# Binder variants against Arabidopsis makorin

The target is the E3 ubiquitin-protein ligase makorin (MKRN) from Arabidopsis thaliana.

Target sequence: MSDRILCKFFVHGSCLKGENCEFSHDSKDPPNNVCTFYQKRICLYGSRCRYDHVRAASNLPLSSDSESLDRSISTTPSRHLQQQGDNNDGDKSSNVYCIHPREYPICSFAAAGDCPRGNQCPHMHGDLCNTCGKKCLHPFRPEEREEHTKECEKKQKHIEALKQSQDIECSVCLDRILSKATPGERKFGLLTECDHPFCIQCIRNWRSSAPVSGMDVNSTLRACPICRKLSYFVVPSVVWYSSPEEKKEIIDIYKAKLRSIDCKHFNFGNGNCPFGASCFYKHAYSDGHLEEVVLRHLGSQEGETVITDSIRLSEFLGGLQIF

Starting minibinder, the first parent: SKVTIVVTVEGDPEELKRIAISLRSVARALGLKVEVRIETDGKTITVRVEGSPEEVAMFLILLEMLAKKKGAKVTVEIDGEKISLDEWIKRAEEG

This is the structural model for those sequences.
């Protein structure tokens, strides 16, 4: 059973594509479908249309178009005999097909949000995107619809996050972080272990401060200056979060970015990363394989878990960490 | 052993109340005993803090960062000696 539609040009002996034709040259296949765009007076492809231009029963409004050759095409369905070894090439030239609806462009004005011609526009308007409110979704290209929907929802989430972030103040300088002068200053510095807001510059300045006598540099300067919870990394973000799930998403995106960059402390296996499994950078050996991380347990209940870059079986049985 | 210091902050009267509230909150979060007073001139805050040397140092580092952003002048008094916050930080960084 054929899955193809009979080629209109083949039936009339005028198809030049031969074996490369995307339509059937088997006369037993069903005939081509009627062009719905022609029925709606919006088919602009005339004689190049691959669909049948069949006039409706009341045809006078269609006859007002300037396409006189198309209007002289028979409105009566005709059976094409296989013996149409037809010497009448004139009839073939008056049969026209539409371009496939998937290939029609949509109106760029409607897609941008406002078509000045409204419903009287001669161009096809896209379907409405409920997220952005624009008629930009091509009716016959599902892959473009899906791509737009995904990108449009992403943009809308970002806009909403920016709006919710406008009033957040830095815990150090007291300024609204998004009101700072430059884009580089308009960033939050997230700490993974607490929810105190900082502008990126204030938290970086704190963490780079010189130690004061009696300070433990690592535990003091890597801890939140307000609540003292330890966070190994500062995560830059242009938006603040309103839930733990949004916070995790921001952190995960940043981790994914950093995992493409080789960790200089791990140094392809030749060094020791002080951050261990908490490190956001890539721990790859010089041959490209990644370091495997094994959690180490010491007895029944441990306090703060110390995770190293690697633990060998012999080290595990010995019960000591390697620096 | 506990350290007591007195800090004087001179700044913009329009910001001063916010600064005073923030300094009290920061000191409390650090575990310091704190008293904050806005002086009668309306442009000076006096802050008395007591706590461990580490906690007091953290408070002073945060105060310096705030003062720089707000253009406020800070004087620290330790044992009757007044020094600038910049000088205190320099001494603390050196040893």
């Amino acid at each position: 059973m054929s899955d193809r539609i009979l080629c209109k040009f083949f039936v009339h002996g005028s198809c030049l594509k031969g074996e490369n034709c995307e339509f059937s040259h088997d006369s037993k296949d069903p005939p081509n479908n009627v062009c719905t765009f022609y029925q709606k007076r919006i088919c602009l492809y005339g004689s190049r249309c691959r669909y049948d231009h069949v006039r409706a029963a009341s045809n006078l409004p269609l006859s007002s178009d300037s396409e006189s050759l198309d209007r002289s095409i028979s409105t009566t369905p005709s059976r094409h005999l296989q013996q149409q070894g037809d010497n009448n090439d004139g009839d073939k030239s008056s049969n026209v097909y539409c371009i496939h609806p998937r290939e029609y462009p949509i109106c760029s004005f409607a897609a941008a949000g406002d078509c000045p011609r409204g419903n009287q526009c001669p161009h096809m308007h896209g379907d409405l995107c409920n997220t952005c409110g624009k008629k930009c979704l091509h009716p016959f290209r599902p892959e473009e619809r899906e791509e737009h929907t995904k990108e449009c929802e992403k943009k809308q989430k970002h806009i909403e996050a920016l709006k919710q972030s406008q009033d957040i103040e830095c815990s150090v300088c007291l300024d609204r972080i998004l009101s700072k002068a430059t884009p580089g200053e308009r960033k939050f510095g997230l700490l993974t272990e607490c929810d105190h807001p900082f502008c990126i510059q204030c938290i970086r300045n704190w963490r780079s401060s010189a130690p004061v006598s009696g300070m433990d540099v690592n535990s003091t300067l890597r801890a939140c200056p307000i609540c003292r919870k330890l966070s190994y990394f500062v995560v830059p973000s242009v938006v603040w979060y309103s839930s733990p799930e949004e916070k995790k998403e921001i952190i995960d995106i940043y981790k994914a970015k950093l995992r493409s960059i080789d960790c200089k402390h791990f140094n392809f296996g030749n060094g020791n990363c002080p951050f261990g499994a908490s490190c956001f950078y890539k721990h790859a050996y010089s041959d490209g394989h990644l370091e495997e991380v094994v959690l180490r347990h010491l007895g029944s209940q441990e306090g703060e878990t110390v995770i190293t870059d690697s633990i060998r079986l012999s080290e595990f049985l010995g019960g000591l960490q390697i620096f | 052993s506990k350290v007591t210091i007195v800090v004087t902050v001179e700044g913009d009267p329009e910001e001063l109340k916010r600064i005073a509230i923030s300094l009290r909150s920061v000191a409390r979060a650090l575990g310091l005993k704190v008293e904050v007073r806005i002086e009668t001139d309306g442009k000076t805050i006096t802050v008395r803090v007591e706590g461990s040397p580490e906690e007091v140092a953290m408070f002073l580092i945060l105060l310096e960062m705030l003062a720089k952003k707000k253009g406020a002048k800070v004087t620290v008094e330790i044992d009757g000696e007044k020094i600038s916050l910049d000088e205190w930080i320099k001494r603390a960084e050196e040893g």

Every structure and binding outcome here comes from prediction, not measurement.

## K70V

What happens when valine replaces Lys70 in the binder's second helix?

Result: The replacement is predicted to impair binding, so the starting design remains the parent. Neither sequence has a reliable placement on the target, so contacts cannot explain the difference.

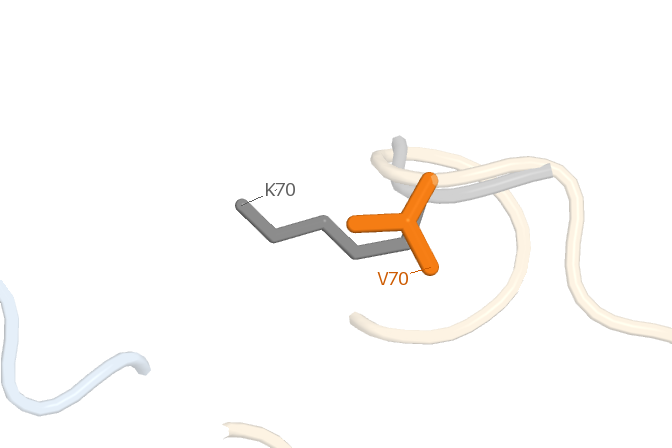
K70V with the parent overlaid on the variant's pose, old side chain gray and new orange; target residues, elsewhere blue, are too distant to draw. These views use one predicted model apiece and draw its polar contacts as dashes; only those that persist from model to model count as bonds in the text.

## V26L/I61M

How does the binder fare with leucine at 26 in helix 1 and methionine at 61 in helix 2?

Result: This variant is more likely to bind, by the model, and becomes the parent. A well-defined complex now appears. Met61 rests against target Trp206, Val212 and Met215, while Leu26 only grazes target Ser171 and Ile226. A flexible, nonpolar methionine plausibly suits that hydrophobic patch, but the two replacements share the credit.

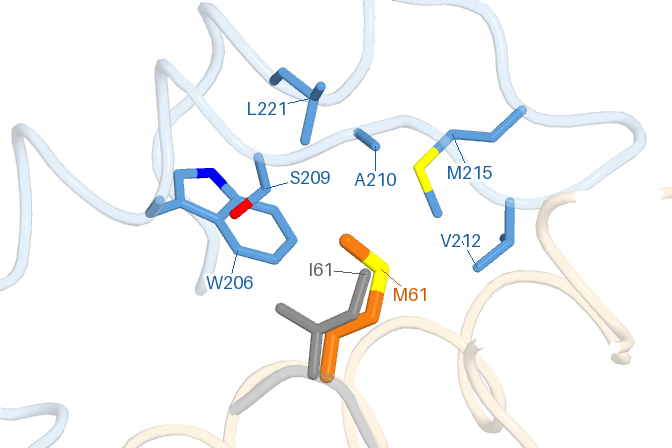
I61M beside target Trp206, Val212 and Met215.

## L26V/L62V

What follows from shortening binder Leu26 and Leu62 to valine?

Result: The pair is predicted to destabilize the complex greatly and is dropped. In the parent, Leu62 on helix 2 meets target Val172, Trp206 and Pro225, and Leu26 makes marginal contact. The variant has no dependable pose. Valine may be too short to reach these surfaces, though neither replacement can be blamed alone.

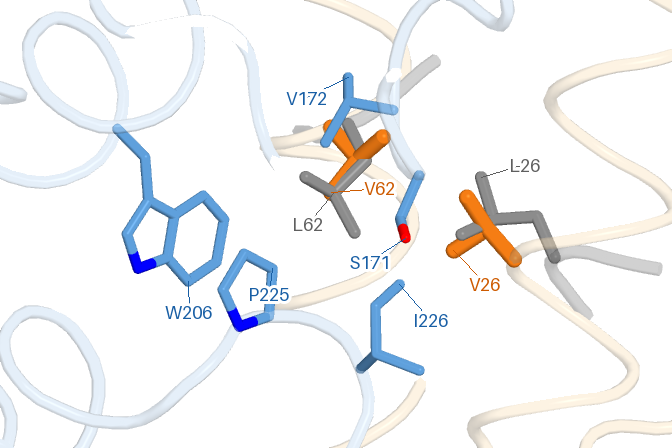
L26V/L62V with target Ser171, Val172, Trp206, Pro225 and Ile226.

## M65Q

What does glutamine do in place of Met65 in the binder's helix 2?

Result: It is expected to hurt binding severely, and the parent stays. Met65 lies against target Val172, Cys202 and Trp206; with Gln65, the docking becomes uncertain. The side chains are similar in length, which suggests that the cost comes from putting a polar amide on a nonpolar surface.

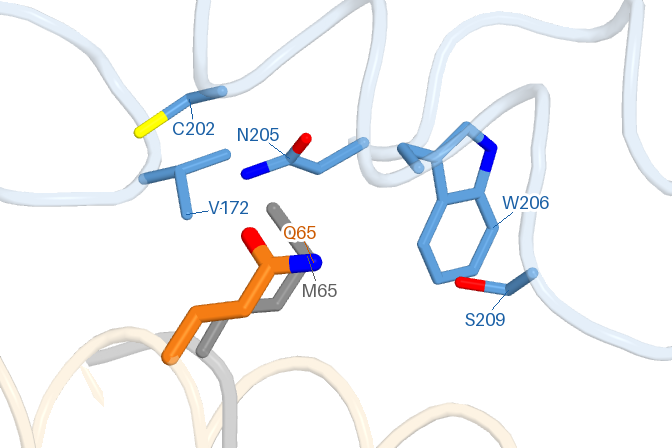
M65Q near target Val172, Cys202, Asn205 and Trp206.

## M58F

How does phenylalanine compare with the binder's Met58, also in helix 2?

Result: The replacement is computed to be unfavorable and is not kept. Met58 contacts target Trp206, Thr220 and Pro225, whereas the Phe58 variant cannot be placed with confidence. Both residues are hydrophobic, so this particular ring's shape may be a poorer fit.

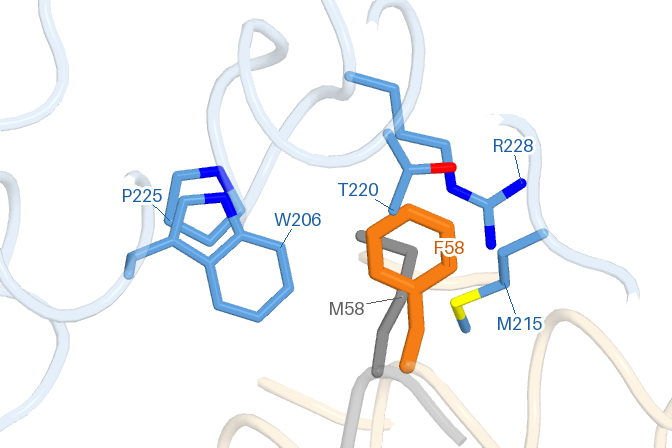
M58F among target Trp206, Met215, Thr220, Pro225 and Arg228.

## S22D/L26V

What is the effect of aspartate at 22 and valine at 26 in the binder's first helix?

Result: By the model, this variant is far less likely to bind, so the parent stands. Ser22 originally sits against target Leu174, with Leu26 brushing the target nearby; afterward, no reliable pose remains. A charge beside leucine could be costly, but the shorter side chain at 26 may also contribute.

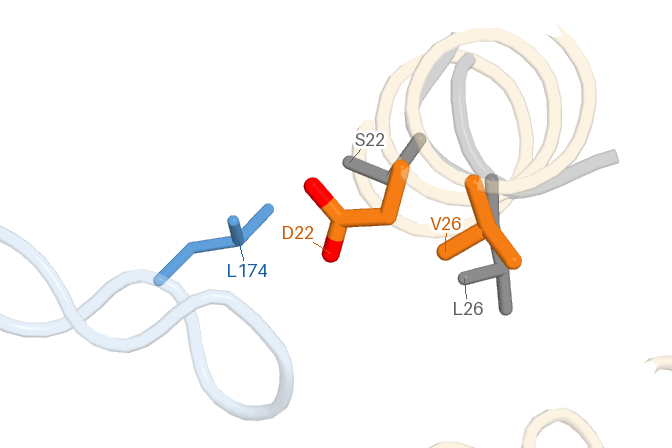
S22D/L26V and target Leu174, with the parent overlaid on the variant's pose.

## E93Y

What changes when tyrosine replaces Glu93 in the binder's third helix?

Result: Predicted binding is essentially unchanged, and Glu93 stays. Glutamate touches target Ala210; tyrosine keeps that contact, hydrogen-bonds to the Ala210 backbone and reaches Val212. Elsewhere, binder Glu54 rearranges its contacts, Glu55 loses a salt bridge to target Arg228, and Met61 leaves target Trp206. The gains and losses may cancel.

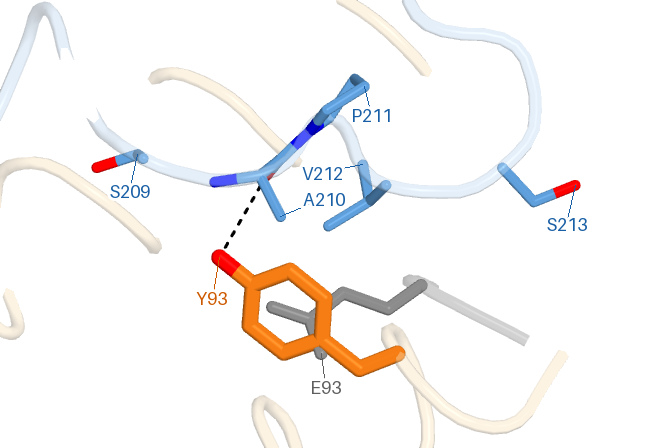
E93Y alongside target Ala210, Pro211 and Val212.

## M58W

How does the complex respond to tryptophan at binder position 58?

Result: M58W is predicted to improve binding and is carried forward. Trp58 retains methionine's contacts with target Trp206, Thr220 and Pro225, adds Met215, Ala223 and Arg228, and hydrogen-bonds to the Pro225 backbone. This apparently outweighs losses elsewhere, including binder Leu62's contact with target Val172. Tryptophan offers a broader ring system than phenylalanine and an NH donor, which may explain their opposite outcomes.

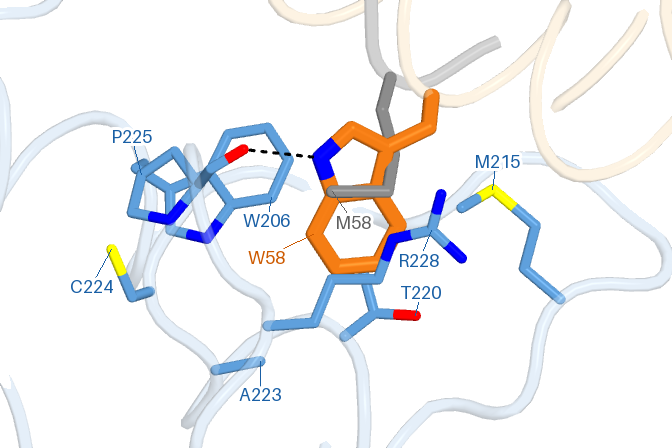
M58W with target Trp206, Met215, Thr220, Ala223, Pro225 and Arg228.

## E54Y/E93L

What comes of exchanging binder Glu54 for tyrosine and Glu93 for leucine?

Result: The pair is computed to be roughly neutral and is not adopted. On helix 2, Tyr54 leans on target Met215, which Glu54 only skims. Position 93 moves from target Ala210 to Gly214. Binder Ile89 gains target Val212, but Met65 loses target Cys202 and Lys69 loses its packing on target Cys173, suggesting an even trade.

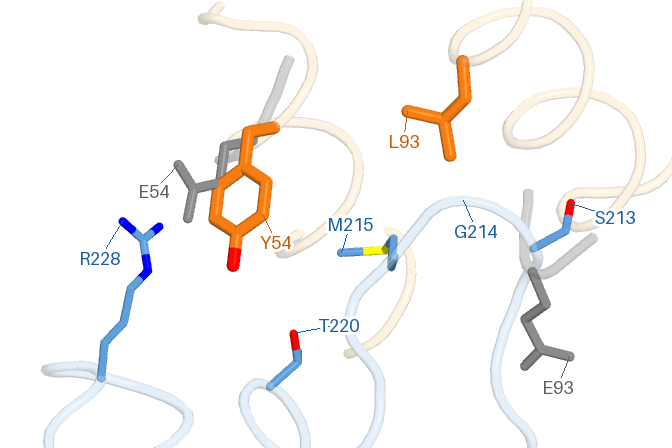
E54Y/E93L near target Gly214, Met215 and Arg228, with the parent overlaid on the variant's pose.

## S22D

What does aspartate at binder position 22 do by itself?

Result: It is predicted to impair binding sharply, so Ser22 is retained. Both residues contact target Leu174, and the variant even gains contacts elsewhere, so these alone do not explain the drop. Possibly the carboxylate is poorly hydrated beside Leu174 or repelled by the neighboring target Asp175.

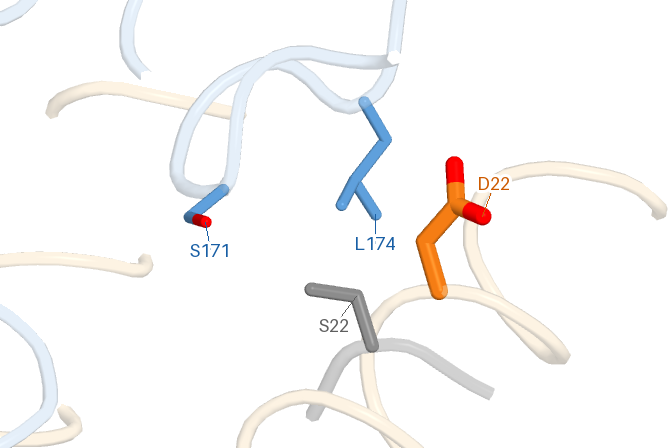
S22D next to target Ser171 and Leu174.

## M65I/K70R

How do isoleucine at 65 and arginine at 70 affect the binder?

Result: Together they are predicted to stabilize the complex greatly, giving a new parent. Ile65 keeps methionine's contacts with target Asn205 and Trp206 but gives up Val172 and Cys202. Arg70, like lysine, hydrogen-bonds to the target's Cys173 backbone and forms a salt bridge with Asp175. Binder Leu62 and Leu66 now reach target Val172, and Ala57 meets target Val212. Helix 2 may therefore sit more snugly, though neither replacement is tested alone.

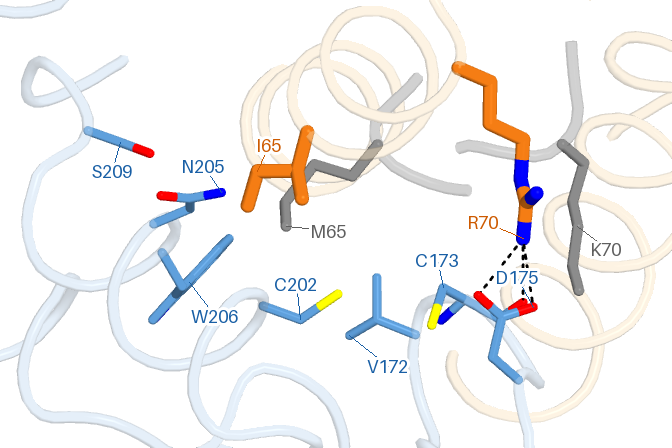
M65I/K70R with target Val172, Cys173, Asp175, Asn205 and Trp206.

## M61W

What happens with tryptophan in place of binder Met61?

Result: The replacement is computed to be strongly unfavorable, and Met61 stays. Methionine contacts target Trp206 and Val212. Tryptophan keeps Trp206 and reaches Met215, Val217, Thr220, Leu221 and Leu313, but the binder shifts. Its Ala57, Trp58 and Leu62 lose target Val212, Met215 and Val172, respectively. The ring seems too bulky to fit without displacing its neighbors.

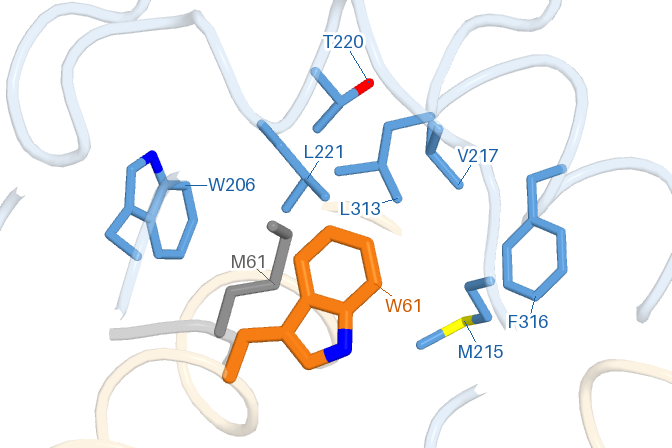
M61W among target Trp206, Met215, Val217, Thr220, Leu221 and Leu313.

## E64V/E93Q

How does the binder fare with valine at 64 and glutamine at 93?

Result: It is about as likely to bind as before, by the model, and the parent is kept. Neither glutamate contacts the target consistently. Val64, on helix 2, reaches target Ile322, while Gln93 touches target Val212 and hydrogen-bonds with Pro211 and Ser213. These additions may be offset as binder Ala57 leaves target Val212 and Arg70 loses its hydrogen bond to target Cys173.

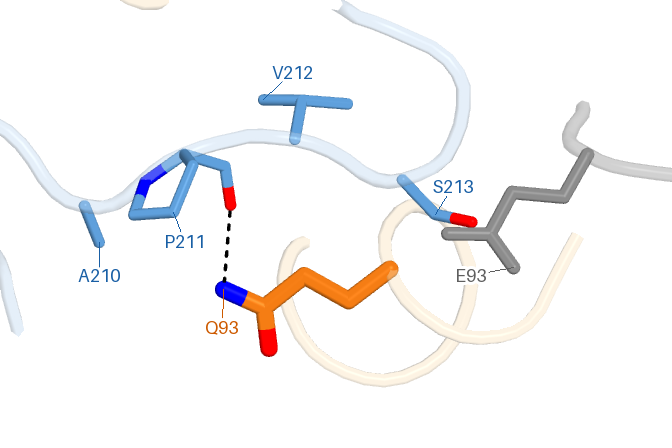
E93Q near target Pro211, Val212 and Ser213, with the parent overlaid on the variant's pose.

## E55W

What is the effect of tryptophan replacing Glu55 in the binder's helix 2?

Result: It is expected to hurt slightly and is left out. Glu55 makes only glancing contact with target Arg228, whereas Trp55 lies against it, and binder Glu93 gains a salt bridge to target Arg312. These contacts do not explain the small decline; losing a negative charge near Arg228 might.

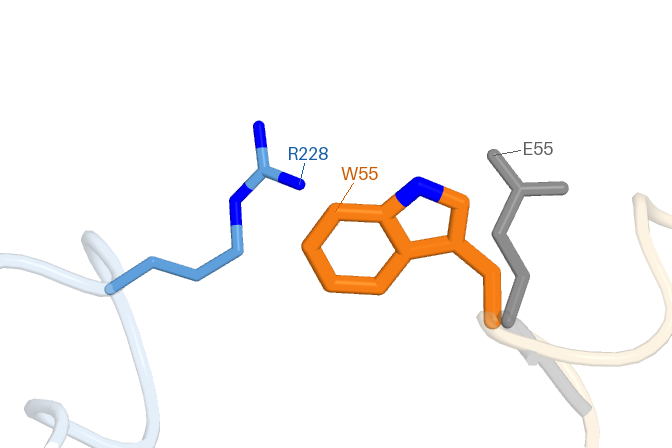
E55W beside target Arg228.

## The resulting design and what makorin wants

The best design is the M65I/K70R variant. It carries V26L/M58W/I61M/M65I/K70R relative to the start and is far more likely to bind, by the model.

Final sequence: SKVTIVVTVEGDPEELKRIAISLRSLARALGLKVEVRIETDGKTITVRVEGSPEEVAWFLMLLEILAKKRGAKVTVEIDGEKISLDEWIKRAEEG

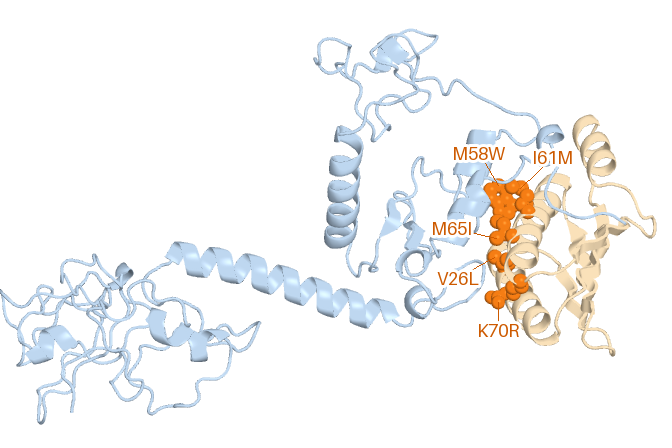
The final complex, with target pale blue, binder pale orange and side chains that differ from the start as orange spheres.

The predictions favor a hydrophobic face on binder helix 2, gathered around target Trp206. It combines tryptophan at 58, which also hydrogen-bonds to the target's Pro225 backbone, flexible methionine at 61, leucine at 62 and isoleucine at 65. Binder Ala57 and Leu66 extend this face to target Val212 and Val172. Support for Leu26, Leu62, Ile65 and Arg70 specifically comes from paired replacements.

Beside this face, the modelled complex places positive binder residues Arg18, Lys69 and Arg70 around target Asp175, while small, neutral Ser22 hydrogen-bonds to the target's Cys173 backbone.

The predictions disfavor aspartate at 22, phenylalanine at 58, tryptophan at 61, glutamine at 65, valine at 70, and valines at 26 and 62 together. Extra contacts from binder positions 54, 55, 64 and 93 bring no computed gain in these variants, so the fit of the central side chains appears to matter more than a wider interface.